# Designing an antibody Fv against phosphoribosyl-AMP cyclohydrolase

Our target is phosphoribosyl-AMP cyclohydrolase from Pseudomonadota: MSHDAGHVHGPTCGGTSDAGWLDRIRWDENGLVPAIAQDATSHRVLMMAWMNREALAETLRTGHAVYWSRSRQRLWRKGEESGNQQRVHEIRTDCDADVILLFIDQVGGVACHTGRESCFFRRLEGGRLGQGAAAAEAGARSSPAGGAGEVMTPSQAQPAPEPVWRDVDPVKVEPEKLYGASGVVHSHS

We start from this antibody Fv: VH: EVQLVESGGGLVQPGRSLRLSCTASGFTFTDFAISWVRQAPGKGLEWVAEIDDISDEFHTEYAESVKGRFTISRDDSKSIVYLQMNSLRTEDTALYYCTRYPMLGTRGSTDENAKKAVWGKGTTVTVSS VL: DIQMTQSPSSVSASVGDRVTITCRASQSGSNYVNWYQQKPGKAPKLLIYAVSKLQSGVPSRFSGSGSGTDFTLTISSLQPEDFASYFCQQLYYDTSTFGGGTKVEME

Modelled complex:
């Protein structure tokens, strides 16, 4: 719902404005910008995709998120096939005008094709986040002279376990139920 | 390396059905839309049908000339796209290619194969009585 | 329901000539246009995508331009290997249409 000051659509206000508001976005060399969809209520980041000028204009016109498919090179009307569209409450851009942020209401509660609420369901676990810098700083501040409590430097610590990506969010809707018969052939062996 | 290989073409009578397969290898199939394009003998190219990847929810589109008769589908576990062609007509006679567009705007641009179009060699469908 | 009118349908040219091929869309829309080269018995080869972007490995004598409804492929100095058929393809929302083709032949 745009509360844009002074814009009133009347009989003379035709289709897409060409104008300056789209030109203020810093489209990349392919005419694209990243677009982040965030839940308008929970503020959870749900997904990231791309928009071109037409996708952004169409998002404003329809009030539903429209992205640009890089692999098909055409508009992607998120959820049009499934009915699980993204209703847009607010459109923002960042300080450099090179990213779009959408505050949306995800119909069906599942933004990810895996059946999860968010596509950001993998967490890096293991390893020692930030410990390289912290360990280097601790080593520089070590008191070698006092025999005070033992301080382990990074070079003397056990090697960090290899970090892994772990799925940490539940599947809320099985993918087969999201798409039904549309285009997917399930193999049975 | 990066390949699309069509199969399933043949000679069929009008009104019958045929299923084409397009087998992909050498790239991350699940990231790409796949299209069917046909070429009748001595004629130009005609886009037939297309299926998006899962991030676009497997969106499908068809040329008007085949809508209602042809169905495109994909099996990502096997890296195969199918074209089910029902109610075939003599004007469906053509060499059928499957093809992939180059990925536009890949992040980091590290996969040079993703930035290239790919075409198969085609499979011939002949519809005659 | 976009129609792509490609012209000319054929052109006779000599090595070194500048060749210009045009495609006109029946209505304005998303302006993502591809250009392909096809030699007899071979699959099409992408030359230009997204109106003006050169596919990797394609010589710089090929260029694409245009906007709105009018799009152009230019070969700045025709080479012997450039005698072939050429096709434009417009991508518009959910569908796609090829132009009718242009055969570039030796004079």
């Amino acid at each position: 719902m745009s509360h844009d000051a002074g814009h009133v659509h009347g009989p003379t206000c035709g289709g897409t404005s060409d104008a300056g508001w789209l030109d203020r976005i810093r489209w990349d060399e392919n005419g694209l910008v990243p677009a982040i969809a965030q839940d308008a209520t929970s503020h959870r980041v749900l997904m990231m995709a791309w928009m071109n000028r037409e996708a952004l204009a169409e998002t404003l016109r329809t009030g539903h998120a429209v992205y640009w498919s890089r692999s098909r090179q055409r508009l992607w009307r998120k959820g049009e096939e499934s009915g699980n569209q993204q209703r847009v409450h607010e459109i923002r851009t960042d300080c450099d005008a090179d990213v779009i942020l959408l505050f949306i209401d995800q119909v069906g509660g599942v933004a990810c094709h895996t059946g999860r609420e968010s596509c950001f369901f993998r967490r890096l676990e293991g390893g020692r986040l930030g410990q390289g810098a912290a360990a280097a700083e601790a080593g520089a501040r070590s008191s070698p002279a006092g025999g005070a409590g033992e301080v382990m430097t990074p070079s003397q610590a056990q090697p960090a376990p290899e970090p892994v990506w772990r799925d940490v969010d539940p599947v809320k809707v099985e993918p087969e139920k999201l798409y039904g018969a549309s285009g997917v052939v399930h193999s049975h062996s | 390396e990066v390949q699309l290989v069509e199969s399933g073409g043949g000679l069929v009578q009008p009104g019958r059905s045929l299923r084409l397969s397009c087998t992909a290898s050498g790239f991350t199939f699940t990231d790409f839309a796949i299209s069917w394009v046909r070429q009748a003998p001595g004629k130009g190219l005609e886009w037939v049908a297309e299926i998006d990847d899962i991030s676009d929810e497997f969106h499908t589109e068809y040329a008007e000339s085949v809508k209602g008769r042809f169905t495109i589908s994909r099996d990502d576990s096997k890296s195969i796209v199918y074209l089910q062609m029902n109610s075939l007509r003599t004007e469906d006679t053509a060499l059928y290619y499957c093809t992939r567009y180059p990925m536009l705007g890949t992040r980091g641009s590290t996969d040079e194969n993703a930035k290239k179009a790919v075409w198969g060699k085609g499979t011939t469908v002949t519809v005659s009585s | 329901d976009i129609q792509m009118t490609q012209s000319p349908s054929s052109v006779s040219a000599s090595v070194g000539d500048r060749v210009t091929i045009t495609c006109r869309a029946s209505q304005s829309g998303s302006n993502y246009v591809n250009w392909y080269q096809q030699k007899p018995g071979k699959a099409p080869k992408l030359l230009i995508y997204a109106v003006s972007k050169l596919q990797s490995g394609v010589p710089s004598r090929f260029s694409g331009s245009g906007s709105g409804t009018d799009f152009t492929l230019t070969i700045s100095s025709l080479q012997p290997e450039d005698f072939a058929s050429y096709f434009c393809q417009q991508l518009y929302y959910d569908t796609s249409t090829f132009g009718g083709g242009t055969k570039v032949e030796m004079e």

Residues are numbered sequentially along each chain, not by an antibody scheme. The site centres on target residues Trp68 to Arg77, a stretch rich in arginine. Heavy-chain CDR-H2 and CDR-H3 meet it, with the light-chain loops alongside, and CDR-H2 also reaches target His113 and Tyr179. Every structure and binding outcome here is computed, and none has been tested by experiment.

Round 1. We begin with heavy-chain Asp52Glu and Phe58Tyr. The aspartate forms a salt bridge with target Arg72, and the phenylalanine rests against target Val184. This variant shows a predicted loss in affinity, so the starting Fv remains our working design. It has no reliable pose. A longer acid may fit the arginine poorly, but we cannot separate the two substitutions.

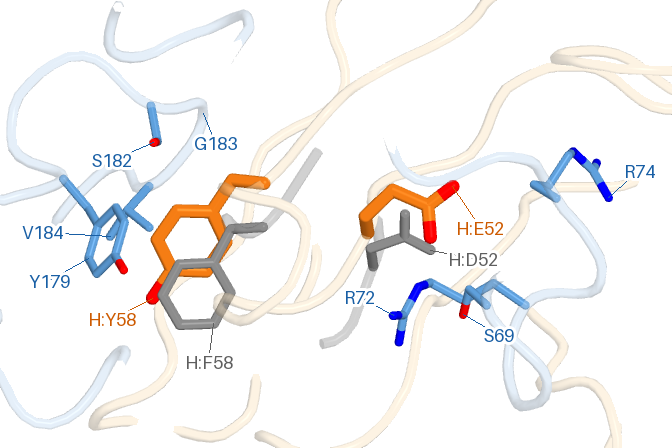
Heavy-chain Asp52Glu and Phe58Tyr, with old side chains gray, new ones orange, and target residues, including Arg72 and Val184, blue. Here and below, any dashes link polar atoms that lie close in one sampled model; the text follows the consensus of the predictions, so the two can differ.

Round 2. Heavy-chain Gly105Lys replaces a glycine whose backbone hydrogen-bonds to target Arg70. In the prediction it seems unfavorable to binding, and we drop it. No dependable pose emerges. Perhaps a long, positive side chain is unwelcome beside that arginine.

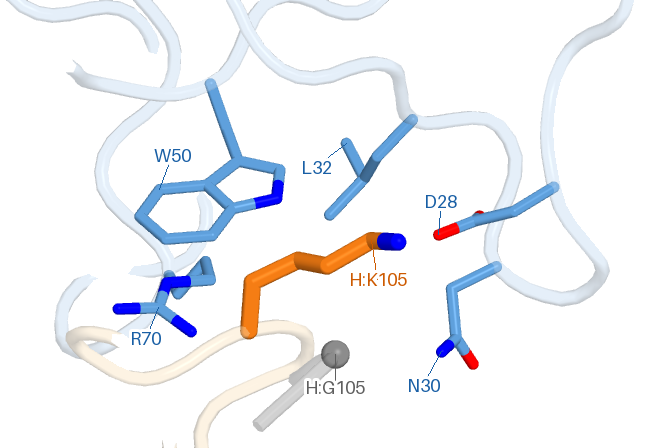
Heavy-chain Gly105Lys, laid onto the earlier pose, near target Trp50 and Arg70.

Round 3. Next come heavy-chain Asp52Pro and Pro102Asp. The aspartate pairs with target Arg72, and the proline's backbone hydrogen-bonds to target Gln73. The change hurts predicted binding and is set aside. The binder's placement becomes uncertain; losing the salt bridge or reshaping either loop could be responsible.

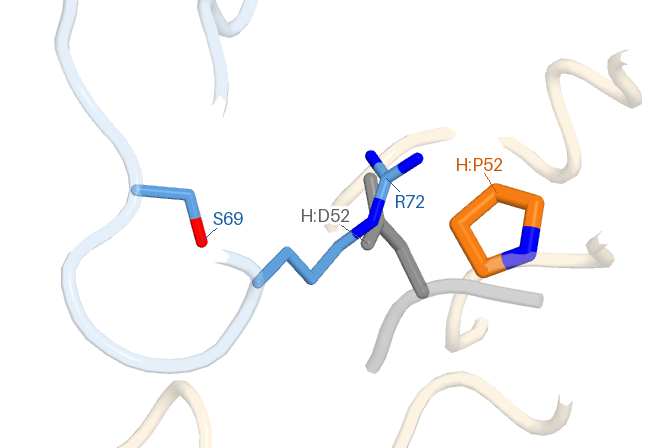
Heavy-chain Asp52Pro beside target Ser69 and Arg72.

Round 4. Heavy-chain Tyr101Asn and Gly105Asn alter the ring lying against target Arg72 and the glycine bonded to target Arg70. Given this pair, we would expect diminished binding, so we keep the starting Fv. There is no trustworthy pose. Both variants at heavy-chain 105 add a side chain where room may be scarce, though the lost ring could also explain this result.

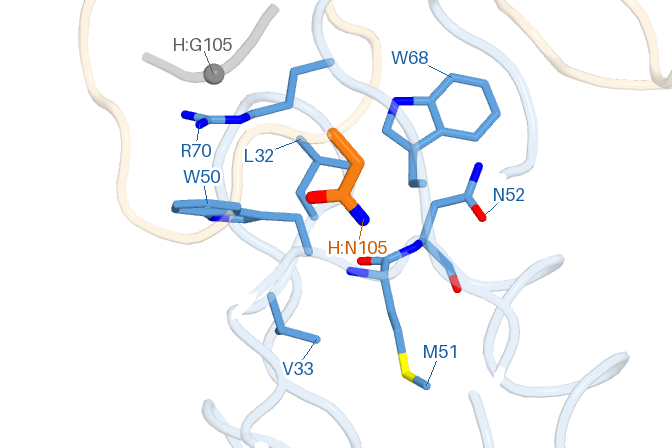
Heavy-chain Gly105Asn, laid onto the earlier pose, near target Trp50, Trp68 and Arg70.

Round 5. Now we combine heavy-chain Phe58Tyr with light-chain Tyr92Ser. The old residues lie against target Val184 and graze target Arg74, respectively. The variant shows a computed gain in affinity and becomes the working design. The new tyrosine keeps the Val184 contact, the serine has no lasting partner, and heavy-chain Ser73 leaves target Gly183. These contacts do not explain the gain, and neither substitution can claim it alone.

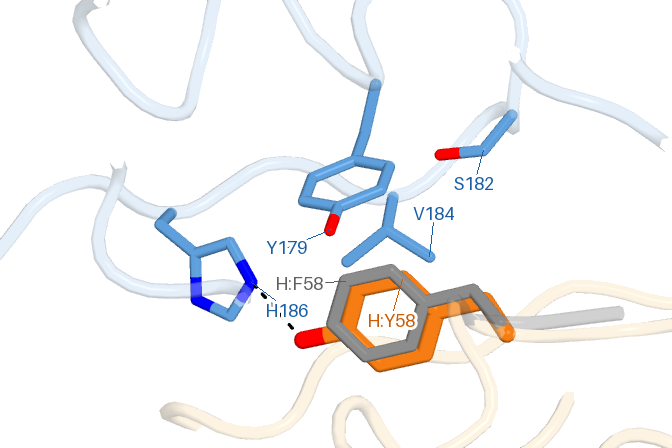
Heavy-chain Phe58Tyr beside target Tyr179 and Val184.

Round 6. Heavy-chain Asp53Asn changes a residue that only brushes target Ser71. Placed in the working design, it seems favorable to predicted binding, and we keep it. The asparagine's contact is just as faint, while the backbone of light-chain Asp94 gains a hydrogen bond to target Arg72. Removing one charge from an acidic loop may help it settle.

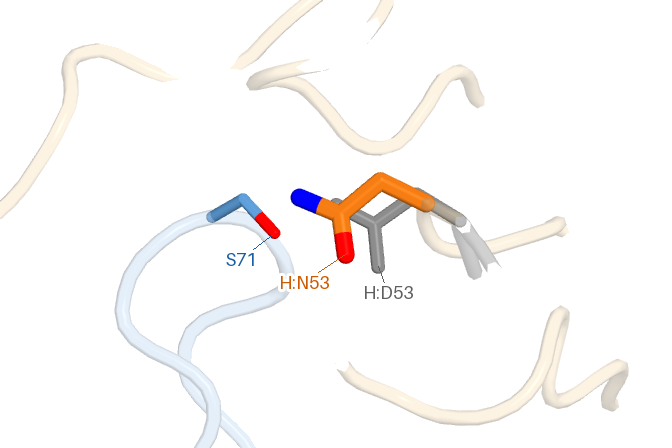
Heavy-chain Asp53Asn beside target Ser71.

Round 7. Light-chain Ser96Asp puts an acid where serine skims target Arg74. The change hurts modelled binding, so serine stays. The aspartate does form a salt bridge with Arg74, which also gains a hydrogen bond from the light-chain Ser92 backbone. But packing is lost between heavy-chain Glu57 and target Lys78, heavy-chain Tyr101 and target Arg72, and light-chain Leu91 and target Arg74. The bridge apparently costs more than it brings.

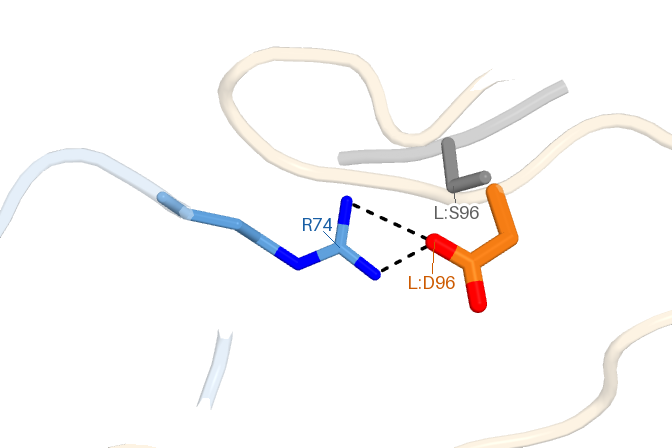
Light-chain Ser96Asp beside target Arg74.

Round 8. Heavy-chain Asp56Lys reverses the charge of a residue that, by now, simply leans on target Trp76. Given this substitution, we would expect improved binding, and it joins the working design. The lysine lies against both target Ser69 and Trp76. Heavy-chain Tyr58 shifts from target Val184 to Tyr179, and heavy-chain Arg74 loses its backbone bond to target Val185. Lysine's long hydrocarbon stem may suit this surface, or its charge may ease repulsion within the acidic loop.

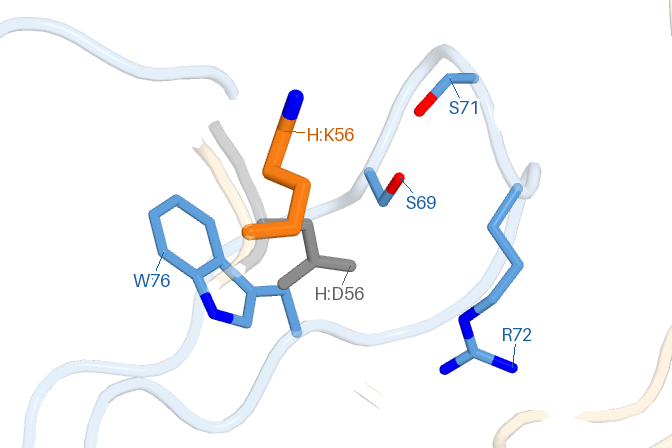
Heavy-chain Asp56Lys beside target Ser69, Arg72 and Trp76.

Round 9. Take heavy-chain Phe32Gly with Leu104Ile. The phenylalanine hardly reaches target Ser71; the leucine contacts target Asn30 and Gln73 and bonds backbone to backbone with Arg70. The variant shows essentially no change in predicted affinity and is not kept. Those contacts all survive, suggesting some tolerance at both positions. Heavy-chain Thr60 gains a hydrogen bond to target Glu81, while heavy-chain Arg107 leaves target Trp50.

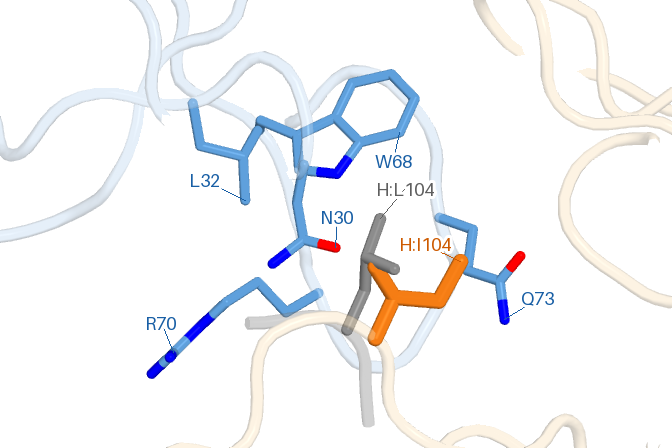
Heavy-chain Leu104Ile beside target Asn30, Arg70 and Gln73.

Round 10. Here we try heavy-chain Ile54Phe and Tyr101Ile. The isoleucine sits against target His113 and Tyr179; the tyrosine lies on target Arg72 and Gln73 and hydrogen-bonds to Arg74. The pair seems strongly unfavorable to computed binding and is discarded. No convincing pose remains. Phenylalanine may crowd its site, and isoleucine lacks tyrosine's flat ring and hydroxyl, so either could be at fault.

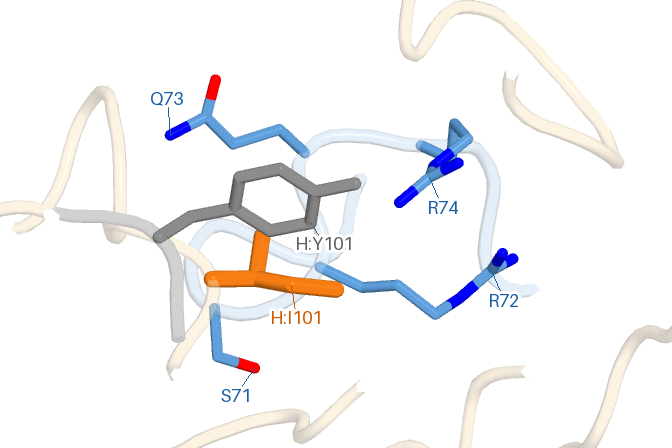
Heavy-chain Tyr101Ile, laid onto the earlier pose, near target Arg72, Gln73 and Arg74.

Round 11. Light-chain Tyr32Gln replaces a side chain that touches target Trp68 and hydrogen-bonds to the backbone of target Asn30. The change is about neutral for predicted binding, and tyrosine stays. Glutamine retains only the Trp68 contact, which may be enough here. Heavy-chain Leu104 also leaves target Asn30, and heavy-chain Gly105 loses its bond to target Arg70.

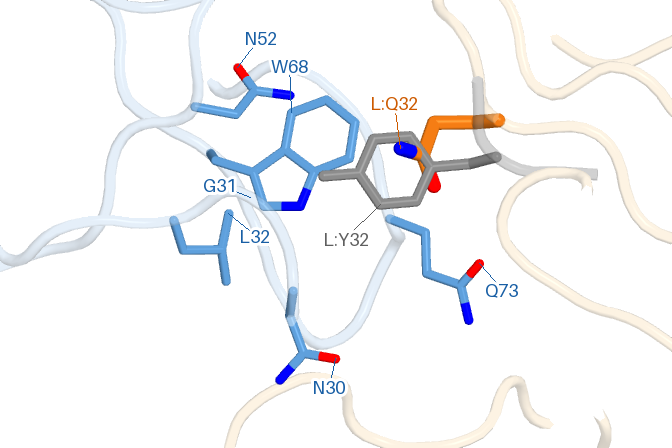
Light-chain Tyr32Gln beside target Asn30 and Trp68.

Round 12. Heavy-chain Tyr58Asp comes with light-chain Tyr93Trp. The first tyrosine covers target Tyr179 and Gly183; the second meets target Glu54 and Leu75, sharing a backbone hydrogen bond with the latter. Given both, we would expect greatly diminished binding, and we keep neither. The binder cannot be placed reliably. Losing one ring, enlarging the other, or both may spoil the fit.

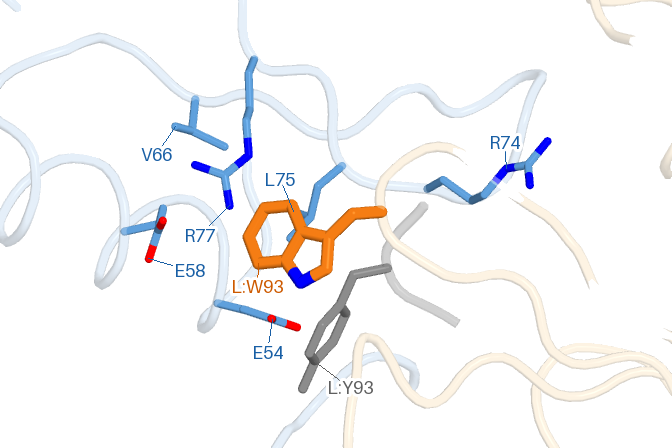
Light-chain Tyr93Trp beside target Glu54, Leu75 and Arg77.

Round 13. Heavy-chain Glu50Trp replaces an acid that forms salt bridges with target Arg72 and Arg74. This variant shows a large predicted loss in affinity and is rejected. With no credible pose, we can only infer why: tryptophan removes the charge and adds bulk at the centre of the interface.

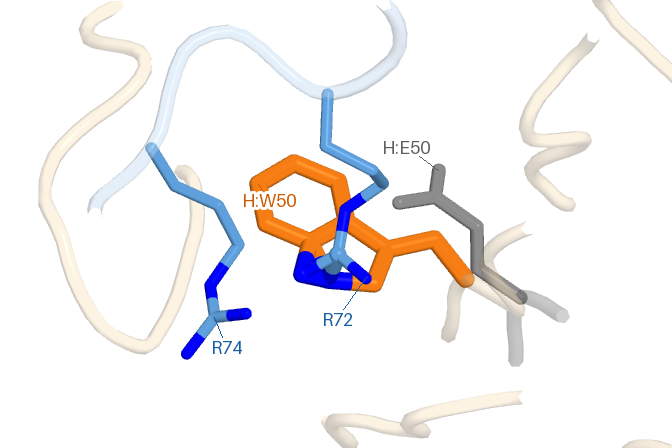
Heavy-chain Glu50Trp beside target Arg72 and Arg74.

Round 14. Light-chain Ser92Glu changes a residue in glancing contact with target Arg74. It seems inconsequential for modelled binding, so we retain serine. The glutamate likewise only grazes the arginine, and heavy-chain Leu104 loses touch with target Asn30. A nearby charge that forms no salt bridge appears to add little.

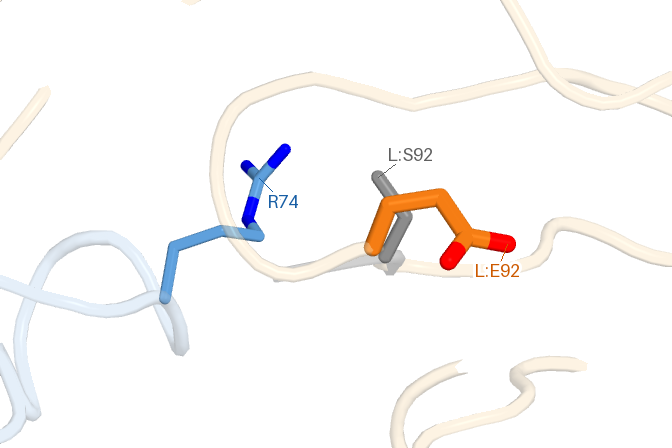
Light-chain Ser92Glu beside target Arg74.

Round 15. Light-chain Tyr93Leu exchanges the ring resting on target Glu54 and Leu75 for a branched side chain. The change is roughly neutral for computed binding and is not carried forward. Leucine preserves both contacts and the backbone bond, so the ring itself appears dispensable. Heavy-chain Ser73 picks up target Val185, while heavy-chain Leu104 leaves target Asn30.

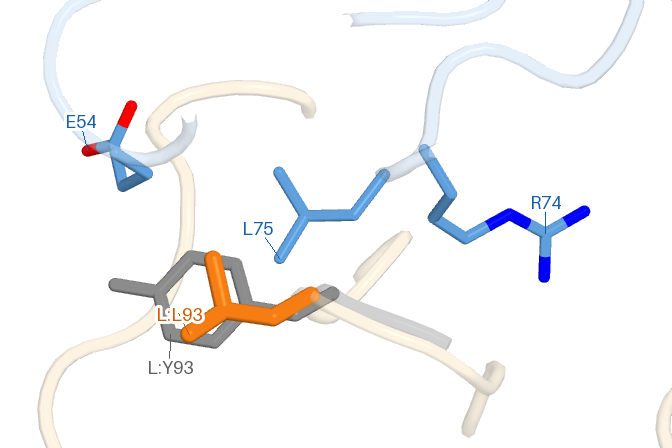
Light-chain Tyr93Leu beside target Glu54 and Leu75.

Round 16. Heavy-chain His59Gln replaces a residue now only lightly touching target Arg72 and Glu81. Given this substitution, we would expect essentially unaltered binding, and histidine stays. Glutamine hydrogen-bonds to the target Leu75 backbone and meets Trp76. Further hydrogen bonds link heavy-chain Thr60 to target Glu81 and light-chain Tyr93 to target Glu54. However, heavy-chain Arg107 approaches target Arg70, and their repulsion may offset the additions.

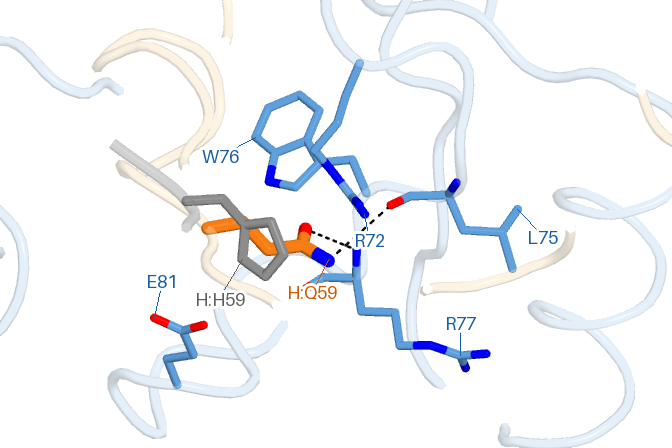
Heavy-chain His59Gln beside target Leu75, Trp76 and Glu81.

The best design therefore carries heavy-chain Asp53Asn, Asp56Lys and Phe58Tyr, with light-chain Tyr92Ser. Its predicted binding is far better than at the start, and its interface is modelled with moderate confidence.

Here is its sequence: VH: EVQLVESGGGLVQPGRSLRLSCTASGFTFTDFAISWVRQAPGKGLEWVAEIDNISKEYHTEYAESVKGRFTISRDDSKSIVYLQMNSLRTEDTALYYCTRYPMLGTRGSTDENAKKAVWGKGTTVTVSS VL: DIQMTQSPSSVSASVGDRVTITCRASQSGSNYVNWYQQKPGKAPKLLIYAVSKLQSGVPSRFSGSGSGTDFTLTISSLQPEDFASYFCQQLSYDTSTFGGGTKVEME

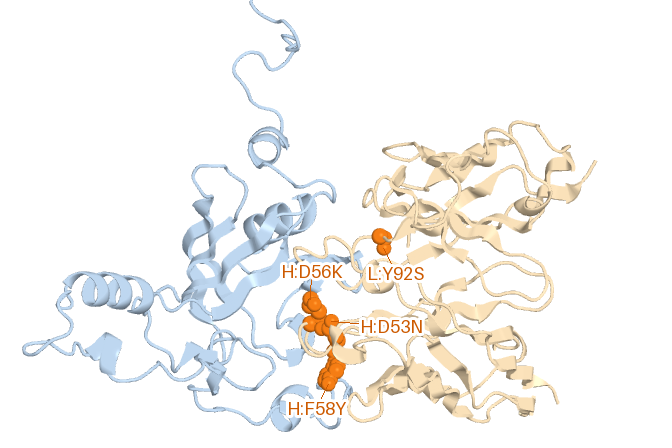
The whole final complex, with the target pale blue, the binder pale orange, and side chains that differ from the start as orange spheres.

So what does this target want? The predictions favor acids at heavy-chain 50 and 52 and tyrosine at heavy-chain 101, together engaging target Arg72 and Arg74, although only position 50 is tested alone. They also favor glycine at heavy-chain 105, where CDR-H3 meets target Arg70 through its backbone.

Around that core, they favor heavy-chain asparagine at 53 and lysine at 56 over aspartates. Less certainly, they support heavy-chain isoleucine at 54 and tyrosine at 58, both against target Tyr179. The light chain is more permissive, accepting tyrosine or glutamine at 32, serine or glutamate at 92, and tyrosine or leucine at 93.

The predictions argue against bulky replacements at heavy-chain 50 and 105, and against adding acids merely because the site is rich in arginine. As light-chain 96 suggests, a new salt bridge may not be worth the packing it displaces.